# Supplementary Note: Sequence changes in a minibinder against RimM

## Starting design and target

The target was the bacterial ribosome maturation factor RimM, a protein that assists assembly of the small ribosomal subunit. The starting design was a 64-residue helical minibinder whose third helix ran into a C-terminal loop. Its predicted placement on RimM was too uncertain to assign contacts, so how it sat on the target was an open question.

Target sequence, RimM: MTDRILIARIGAPHGVKGEVRLFAFGEDPLALKRYPLTDESGARRFKVQSLRAAKDHFVARLEGIADRNAAEALTNTDLFVPRDALPAAEDEDTFYHADLMGLRVEDQSGALLGTVLAMHDFGAGDVLEYTPEGGGRTLLLPFTKAAVPVVDVPGGRIVVVPDTNPDETPPEDADQA

Starting binder sequence: SKVDEVFDLVEKQVKDKKSLKFLKRRRKFYKENPPDMNAEELLKLVLRDLKFYEKYFAPSKWDQ

Predicted complex (target, then binder):
Amino acid sequence: MTDRILIARIGAPHGVKGEVRLFAFGEDPLALKRYPLTDESGARRFKVQSLRAAKDHFVARLEGIADRNAAEALTNTDLFVPRDALPAAEDEDTFYHADLMGLRVEDQSGALLGTVLAMHDFGAGDVLEYTPEGGGRTLLLPFTKAAVPVVDVPGGRIVVVPDTNPDETPPEDADQA
Amino acid sequence: SKVDEVFDLVEKQVKDKKSLKFLKRRRKFYKENPPDMNAEELLKLVLRDLKFYEKYFAPSKWDQ
């Protein structure tokens, strides 16, 4: 389970008084003023004091950043919010990608099959991708209750149903009677 | 308005409930904080912001 979620990126300096360009990834840009923002490691803290839209980005004032040199030092810094600072997903069947990536993938007996690698949206619904235990080609399955009957984020695991792919073609016999 | 025209255009291209919700919140933000840019510039900004939302933040729906 990921401790921090990427929610913004600092761009180049804006002007000479310490403002920065800012790219906001979340639903509500004004929420950045309320979040306890950090870098990826959590070692540096940031406070967005103001935020406004400009030509092709937001412009933000950050607490303690008062000149262009200080602003320039922050270029390309990714900003993270602790997962605990975000509300629960808006409904019970909705999960942030960050909460799913890295989860243990089990079969219905509890045997380890692999690890969640990524979530995708191909237009027909979300698709879960996992890396099989032991390595090799990743596997894809629809993110549905039929294919994934258990999603247990606090427990660090999901359960998938064994693949019964009807498109599987067994090897044909070379000798026909 | 310019903001409404841009968001109406983008929303025509989007079917997914979570992305439509994102666009509604961003439309509200830009109407309350009108940007100093023309409609073409705003369209590029909104499309880029939608792409970033979809890549980094949008949640997955666990379907029936």
């Amino acid at each position: 389970m990921t401790d921090r979620i990427l929610i913004a990126r600092i761009g180049a300096p804006h002007g000479v008084k310490g403002e920065v360009r800012l790219f906001a990834f979340g639903e509500d840009p004004l929420a950045l003023k309320r979040y306890p923002l950090t870098d990826e490691s959590g070692a540096r803290r940031f406070k967005v004091q103001s935020l406004r839209a400009a030509k092709d980005h937001f412009v933000a004032r950050l607490e303690g950043i008062a000149d262009r040199n200080a602003a320039e030092a922050l270029t390309n810094t990714d900003l993270f919010v602790p997962r605990d600072a975000l509300p629960a997903a808006e409904d019970e069947d909705t999960f942030y990608h960050a909460d799913l990536m890295g989860l243990r993938v089990e079969d219905q007996s509890g045997a380890l099959l692999g690890t969640v690698l990524a979530m995708h949206d191909f237009g027909a619904g979300d698709v879960l991708e996992y890396t099989p235990e032991g390595g090799g080609r990743t596997l894809l399955l629809p993110f549905t209750k039929a294919a994934v009957p258990v999603v247990d984020v606090p427990g660090g695991r999901i359960v998938v149903v064994p693949d019964t792919n009807p498109d599987e073609t067994p090897p044909e016999d070379a000798d026909q009677a | 308005s310019k903001v409404d025209e841009v968001f109406d255009l983008v929303e025509k291209q989007v079917k997914d409930k979570k992305s439509l919700k994102f666009l509604k919140r961003r439309r509200k933000f830009y109407k309350e904080n009108p940007p100093d840019m023309n409609a073409e510039e705003l369209l590029k900004l909104v499309l880029r912001d939608l792409k970033f939302y979809e890549k980094y933040f949008a949640p997955s729906k666990w379907d029936q």

All structures described here were computed, and the direction of every change in binding was likewise a computational prediction that no measurement has confirmed. Each step altered the baseline, meaning the best design up to that point.

## The acidic loop at D121 and the strand at K145

Step 1 combined K18R, on the binder's helix 2, with E54Y, on its helix 3. There was reason to expect that K18R + E54Y made binding to the target stronger, and the pair became the new baseline. The old contacts could not be assigned with any trust, so only the new ones can be described. R18 formed salt bridges with target residues D121 and D126. Y54 lay against H97 and H120, its side chain hydrogen-bonded to the backbone of D121, and its own backbone hydrogen-bonded to H97. A positive charge suits this acidic part of RimM, but the two substitutions were not separated.

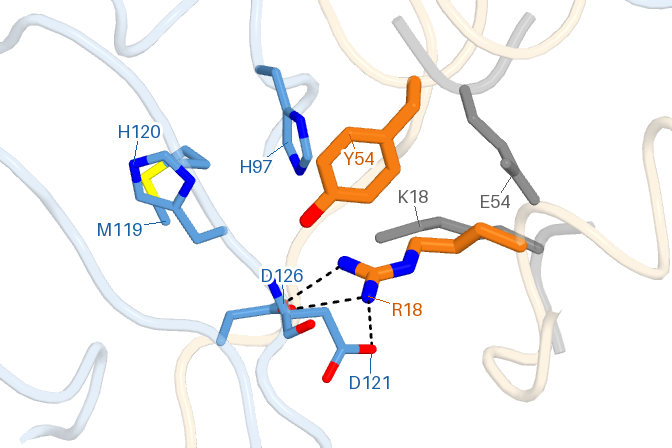
Close-up of K18R and E54Y, with the old side chains in gray, the new ones in orange, and target residues H97, M119, H120, D121 and D126 in blue. Dashes in these pictures mark polar contacts in a single prediction; a bond that most other predictions lack is treated as absent in the text.

Step 2 introduced D63P in the binder's C-terminal loop. Summed up in a word, the predicted effect of D63P was better, and by a wide margin; the substitution was carried forward. D63 had paired through its backbone with target residues F143 and K145. P63 kept the backbone bond to K145, lost the one to F143, and rested against T144. The whole pose also shifted: K15 now met F122, the D16 side chain bonded to the backbone of D121, and K17 paired with D121 backbone to backbone, while contacts from F22 and R25 to E27 disappeared. Proline's rigidity may have steadied the loop, though the wider shift makes that hard to confirm.

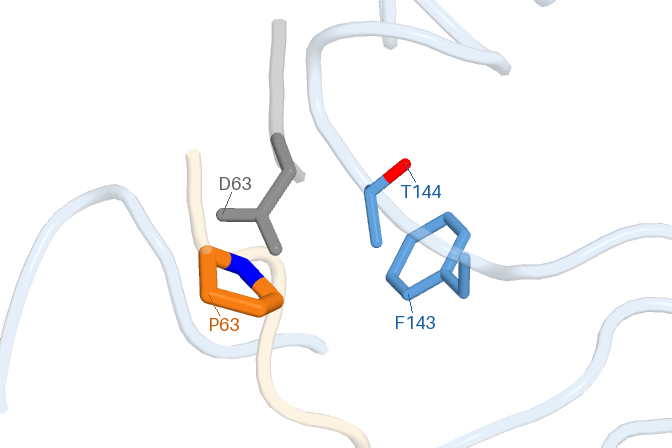
Close-up of D63P with target residues F143 and T144.

## The D56 and F25 surface

Step 3 paired K28R, on helix 2, with A58S, in the loop after helix 3. For the K28R + A58S variant, binding to the target probably improved, and both substitutions joined the baseline. K28 already formed a salt bridge with target residue D56; R28 kept it and also lay against that residue. At position 58 the binder's backbone hydrogen bond to H97 was the same before and after. The broader contact of arginine with D56 is a plausible source of the gain, but the pair was never split.

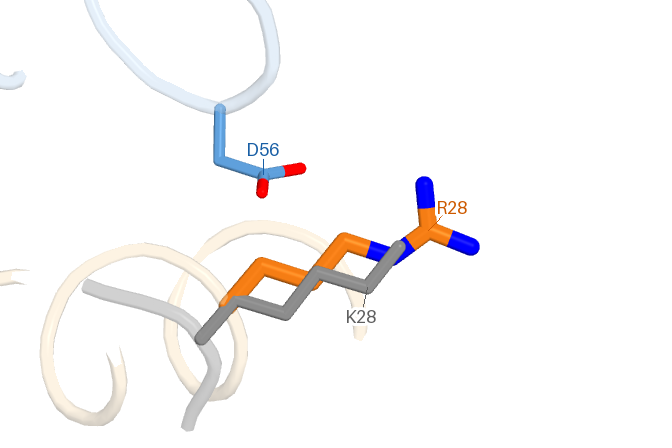
Close-up of K28R with target residue D56.

Step 4 tested D49F, on helix 3. There was reason to expect that D49F made binding to the target much weaker, and the baseline stayed as it was. D49 had rested against F25 of the target. With phenylalanine there, the prediction no longer settled on a trustworthy placement, so no new contacts can be named. The likeliest inference is that a large, nonpolar ring was a poor replacement for a smaller, charged side chain at this spot.

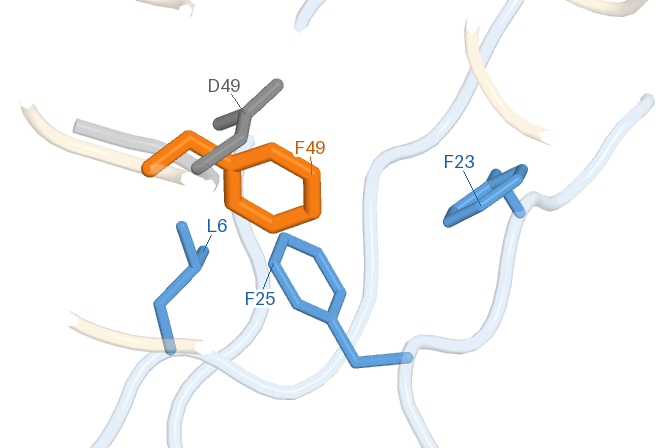
Close-up of D49F, laid onto the earlier design's pose, with target residues L6, F23 and F25.

Step 5 tried D49F again, this time with E32K on helix 2. In a word, the predicted effect of E32K + D49F was worse, again by a large margin, and neither substitution was kept. E32 had sat near D56, a target residue of like charge, and K32 replaced that clash with a salt bridge. F49 still touched F25, as D49 had. Elsewhere, F22 and R25 lost their packing against F23. The improved charge match at D56 evidently did not rescue the design. D49F had fared just as badly alone, so it is the likelier burden, while E32K remains untested by itself.

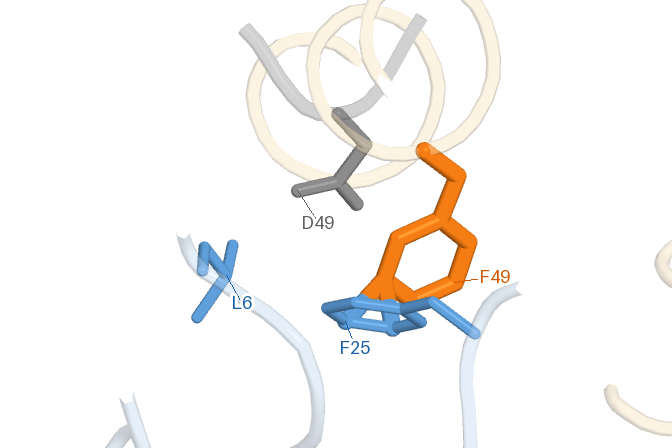
Close-up of D49F, from the variant that also carried E32K, with target residues L6 and F25.

## The A98 pocket and the H97 strand

Step 6 made Y56F, near the end of helix 3. For the Y56F variant, binding to the target probably persisted unchanged, and the baseline was retained. Tyrosine and phenylalanine both packed against the same target residues, I5, R83, L86 and A98. The two side chains differ only by a hydroxyl group, which formed no contact with RimM in the model, so its loss would be expected to matter little.

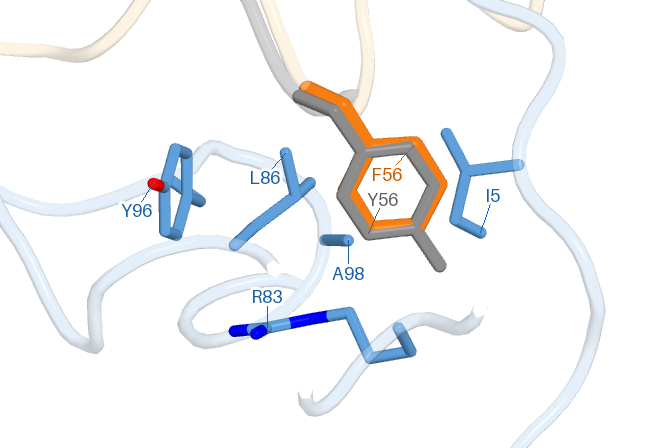
Close-up of Y56F with target residues I5, R83, L86, Y96 and A98.

Step 7 made S60T, in the C-terminal loop. There was reason to expect that S60T made binding to the target weaker, so serine stayed. The S60 side chain had hydrogen-bonded to H97 and D126 on the target, while its backbone paired with F95. T60 kept the backbone pairing and packed against H97, M119, D126 and F143, but its side-chain hydrogen bonds were gone. The extra methyl group probably bought packing at the expense of those polar contacts.

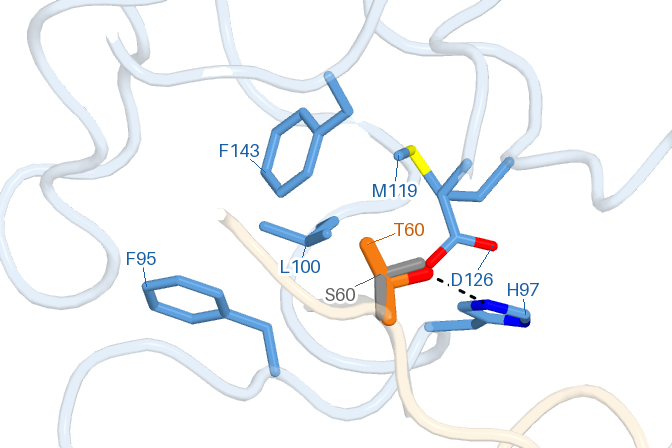
Close-up of S60T with target residues F95, H97, L100, M119, D126 and F143.

## The R9 and N76 edge

Step 8 placed a charge on helix 3 with L45K. Summed up in a word, the predicted effect of L45K was worse, and severely so; the substitution was dropped. L45 had made only marginal contact with target residue R9, and the variant gave no dependable placement. A second positive charge close to R9 may have been unwelcome, although so slight a contact does not account for so large a loss.

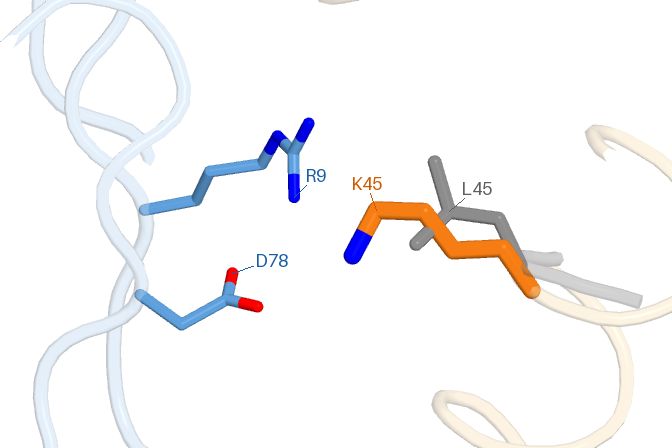
Close-up of L45K, laid onto the earlier design's pose, with target residues R9 and D78.

Step 9 made P35S, in the loop between helices 2 and 3. For the P35S variant, binding to the target probably deteriorated, and by a large margin, so the baseline kept its proline. P35 had only grazed R9 and N76 of the target, and the placement of the variant could not be trusted. The contacts do not explain the result. Proline may have mattered more for holding the loop's shape than for touching RimM.

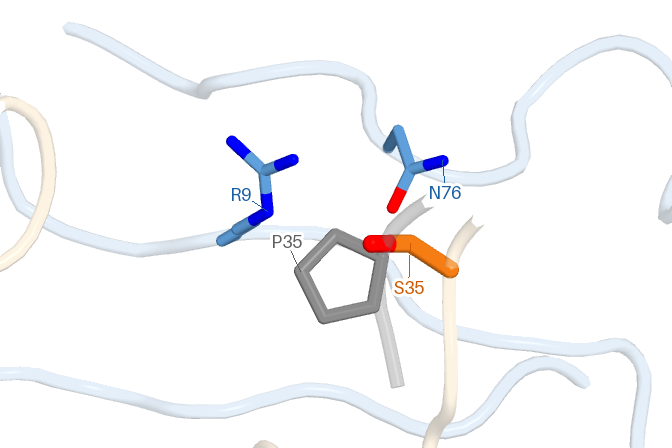
Close-up of P35S, laid onto the earlier design's pose, with target residues R9 and N76.

## From F23 across to F95

Step 10 combined F29V, on helix 2, with F57Y, on helix 3. There was reason to expect that F29V + F57Y made binding to the target neither stronger nor weaker, and the baseline did not change. F29 had packed against G11 and F23; the smaller V29 kept only F23. Y57 held all the contacts of F57, with I5, I7, F25 and G26, and its side chain added a hydrogen bond to the backbone of L6. The losses and gains may have offset each other, but the pair cannot show each one's share.

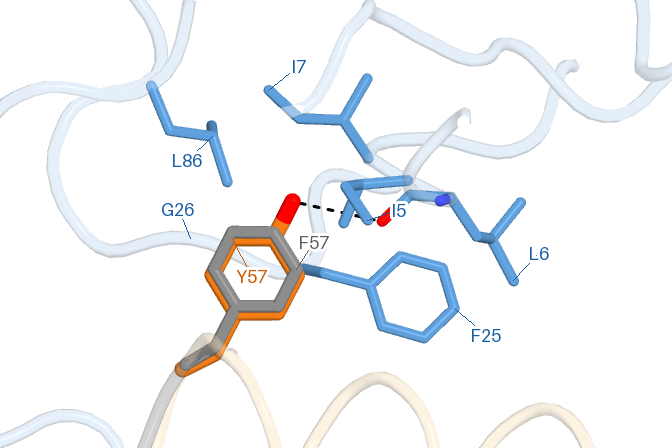
Close-up of F57Y with target residues I5, L6, I7, F25, G26 and L86.

Step 11 joined K15T, in the loop before helix 2, to Y56F. In a word, the predicted effect of K15T + Y56F was neutral, and neither was adopted. K15 had packed against F122, whereas T15 only skimmed D121, F122 and D173. F56 again matched every contact of Y56. Since Y56F had also been neutral alone, the lysine at position 15 was probably contributing little.

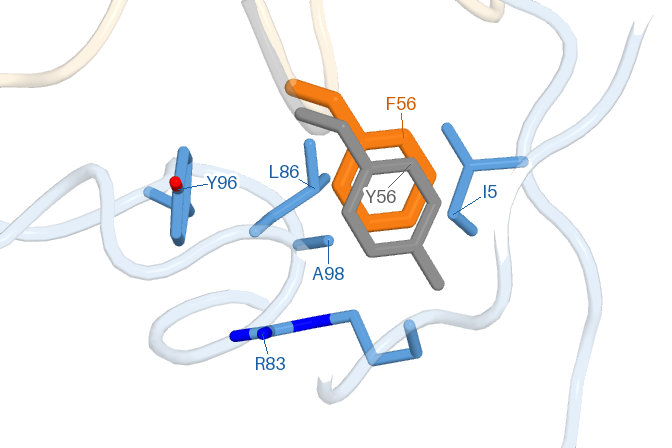
Close-up of Y56F, from the variant that also carried K15T, with target residues I5, R83, L86, Y96 and A98.

Step 12 made R25M, on helix 2. For the R25M variant, binding to the target probably deteriorated sharply, and arginine was retained. R25 had packed against F23 of the target; the methionine variant had no reliable placement. Methionine is also nonpolar and could in principle cover an aromatic ring, so the loss of arginine's charge and hydrogen-bonding ability is the more plausible cause.

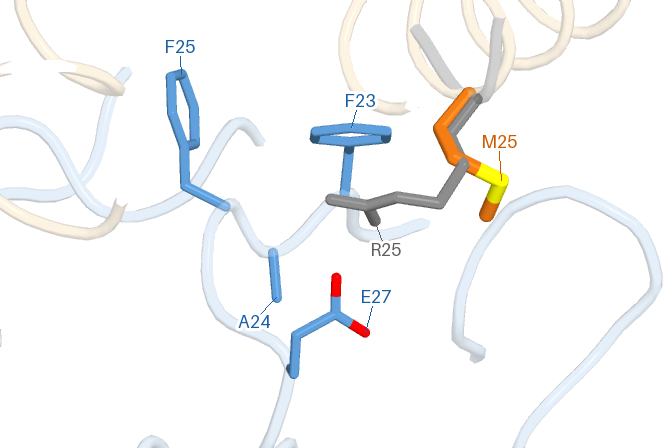
Close-up of R25M, laid onto the earlier design's pose, with target residues F23, A24, F25 and E27.

Step 13 combined F57S, at the end of helix 3, with S60Q, in the loop beyond it. There was reason to expect that F57S + S60Q made binding to the target far weaker, and the baseline stood. F57 had filled a nonpolar site formed by I5, I7, F25 and G26, and S60 had bonded to F95, H97 and D126. Neither new residue could be placed with any certainty. Serine is too small and polar to replace the phenylalanine ring, which may explain much of the loss, but S60Q was not tested apart from it.

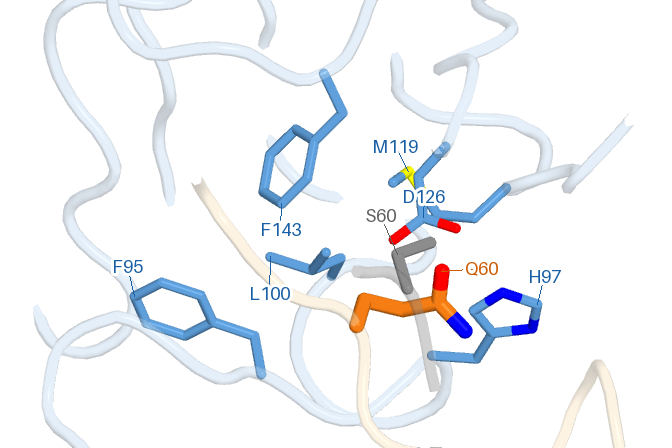
Close-up of S60Q, from the variant that also carried F57S, with target residues F95, H97, L100, M119, D126 and F143.

## The F23 and R9 surface

Step 14 made F29R, on helix 2. Summed up in a word, the predicted effect of F29R was worse, by a wide margin, and phenylalanine remained in the baseline. F29 had packed against G11 and F23 of the target, while R29 had only faint contact with F23 and D56. F22 and R25 also lost their packing on F23. A charged side chain was probably a poor substitute for an aromatic one beside F23.

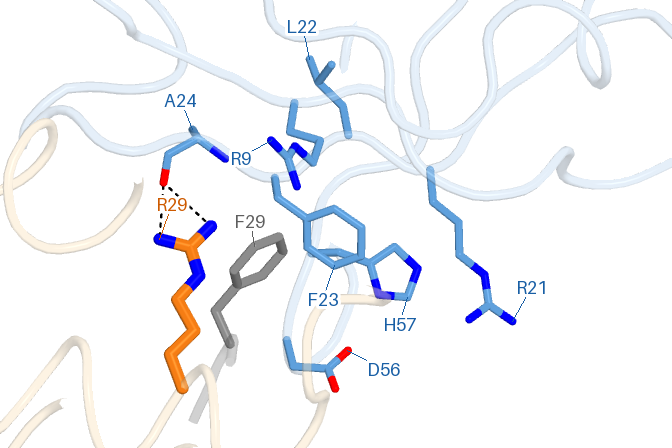
Close-up of F29R with target residues R9, R21, L22, F23, A24, D56 and H57.

Step 15 made R26L, also on helix 2. For the R26L variant, binding to the target probably improved, and leucine entered the baseline. R26 had packed against F23 and F25 but sat close to R9, which carries the same charge. L26 kept the packing on F23 and gave up that on F25. Relief from the repulsion with R9 probably outweighed the lost contact.

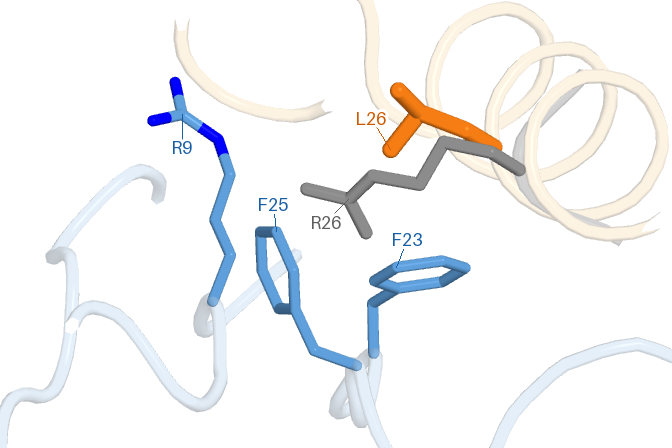
Close-up of R26L with target residues R9, F23 and F25.

Step 16 made Y30Q, further along helix 2. There was reason to expect that Y30Q made binding to the target neither stronger nor weaker, and the baseline was left alone. Y30 had packed against R9; Q30 hydrogen-bonded to it instead. D49 gained a salt bridge with R9, while R28 lost its packing on D56. One kind of contact with R9 seems to have replaced another at no clear net cost.

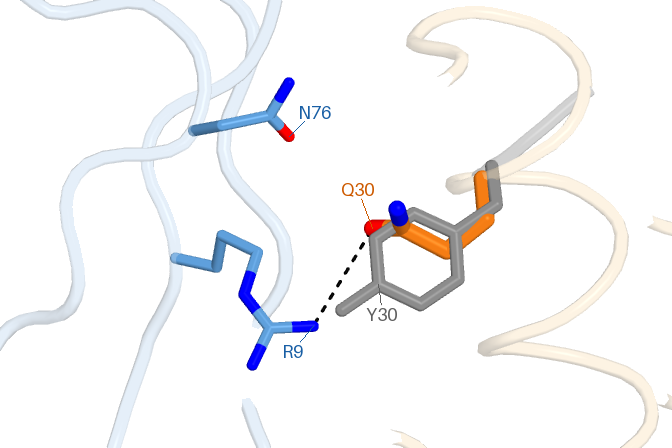
Close-up of Y30Q with target residues R9 and N76.

## The final design

The best design overall was the baseline after R26L, carrying K18R, E54Y, D63P, K28R, A58S and R26L. Its binding was predicted to be far stronger than that of the starting design, and its modelled placement was confident.

Final binder sequence: SKVDEVFDLVEKQVKDKRSLKFLKRLRRFYKENPPDMNAEELLKLVLRDLKFYYKYFSPSKWPQ

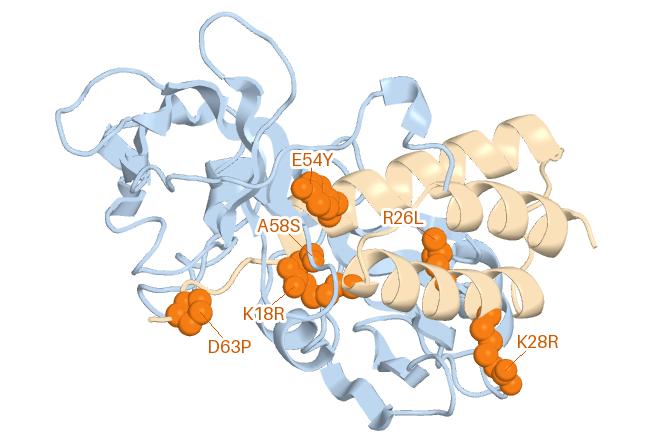
The whole final complex, with the target in pale blue, the binder in pale orange, and the side chains that differ from the start shown as orange spheres.

## What this target wants from a binder

The predictions favored a binder that matched RimM's mix of nonpolar and charged surfaces. Along helix 2, position 29 favored an aromatic residue against F23 and G11; valine was tolerated alongside F57Y, but arginine was not. Position 26 favored leucine over arginine near R9. Position 25 needed its arginine, which in the final model also hydrogen-bonded to the backbones of A24 and F25. Arginines at 18 and 28 suited the acidic residues D121, D126 and D56, though each arrived with a partner substitution.

On helix 3, position 56 accepted either tyrosine or phenylalanine against I5, R83, L86 and A98. An aromatic residue also appeared to suit position 57, with the caution that both changes there were tested in pairs. Y54 met H97 and M101 in the final model. In the C-terminal loop, S60 was favored over threonine for its small, polar side chain, and P63 over aspartate. W62, never varied, covered a broad surface from D93 to V151.

The predictions advised against phenylalanine at 49, lysine at 45 and loss of the proline at 35, even where direct contacts explained little. Positions 15 and 30 seemed more permissive. Position 32 remains open, because its charge reversal was tried only together with D49F.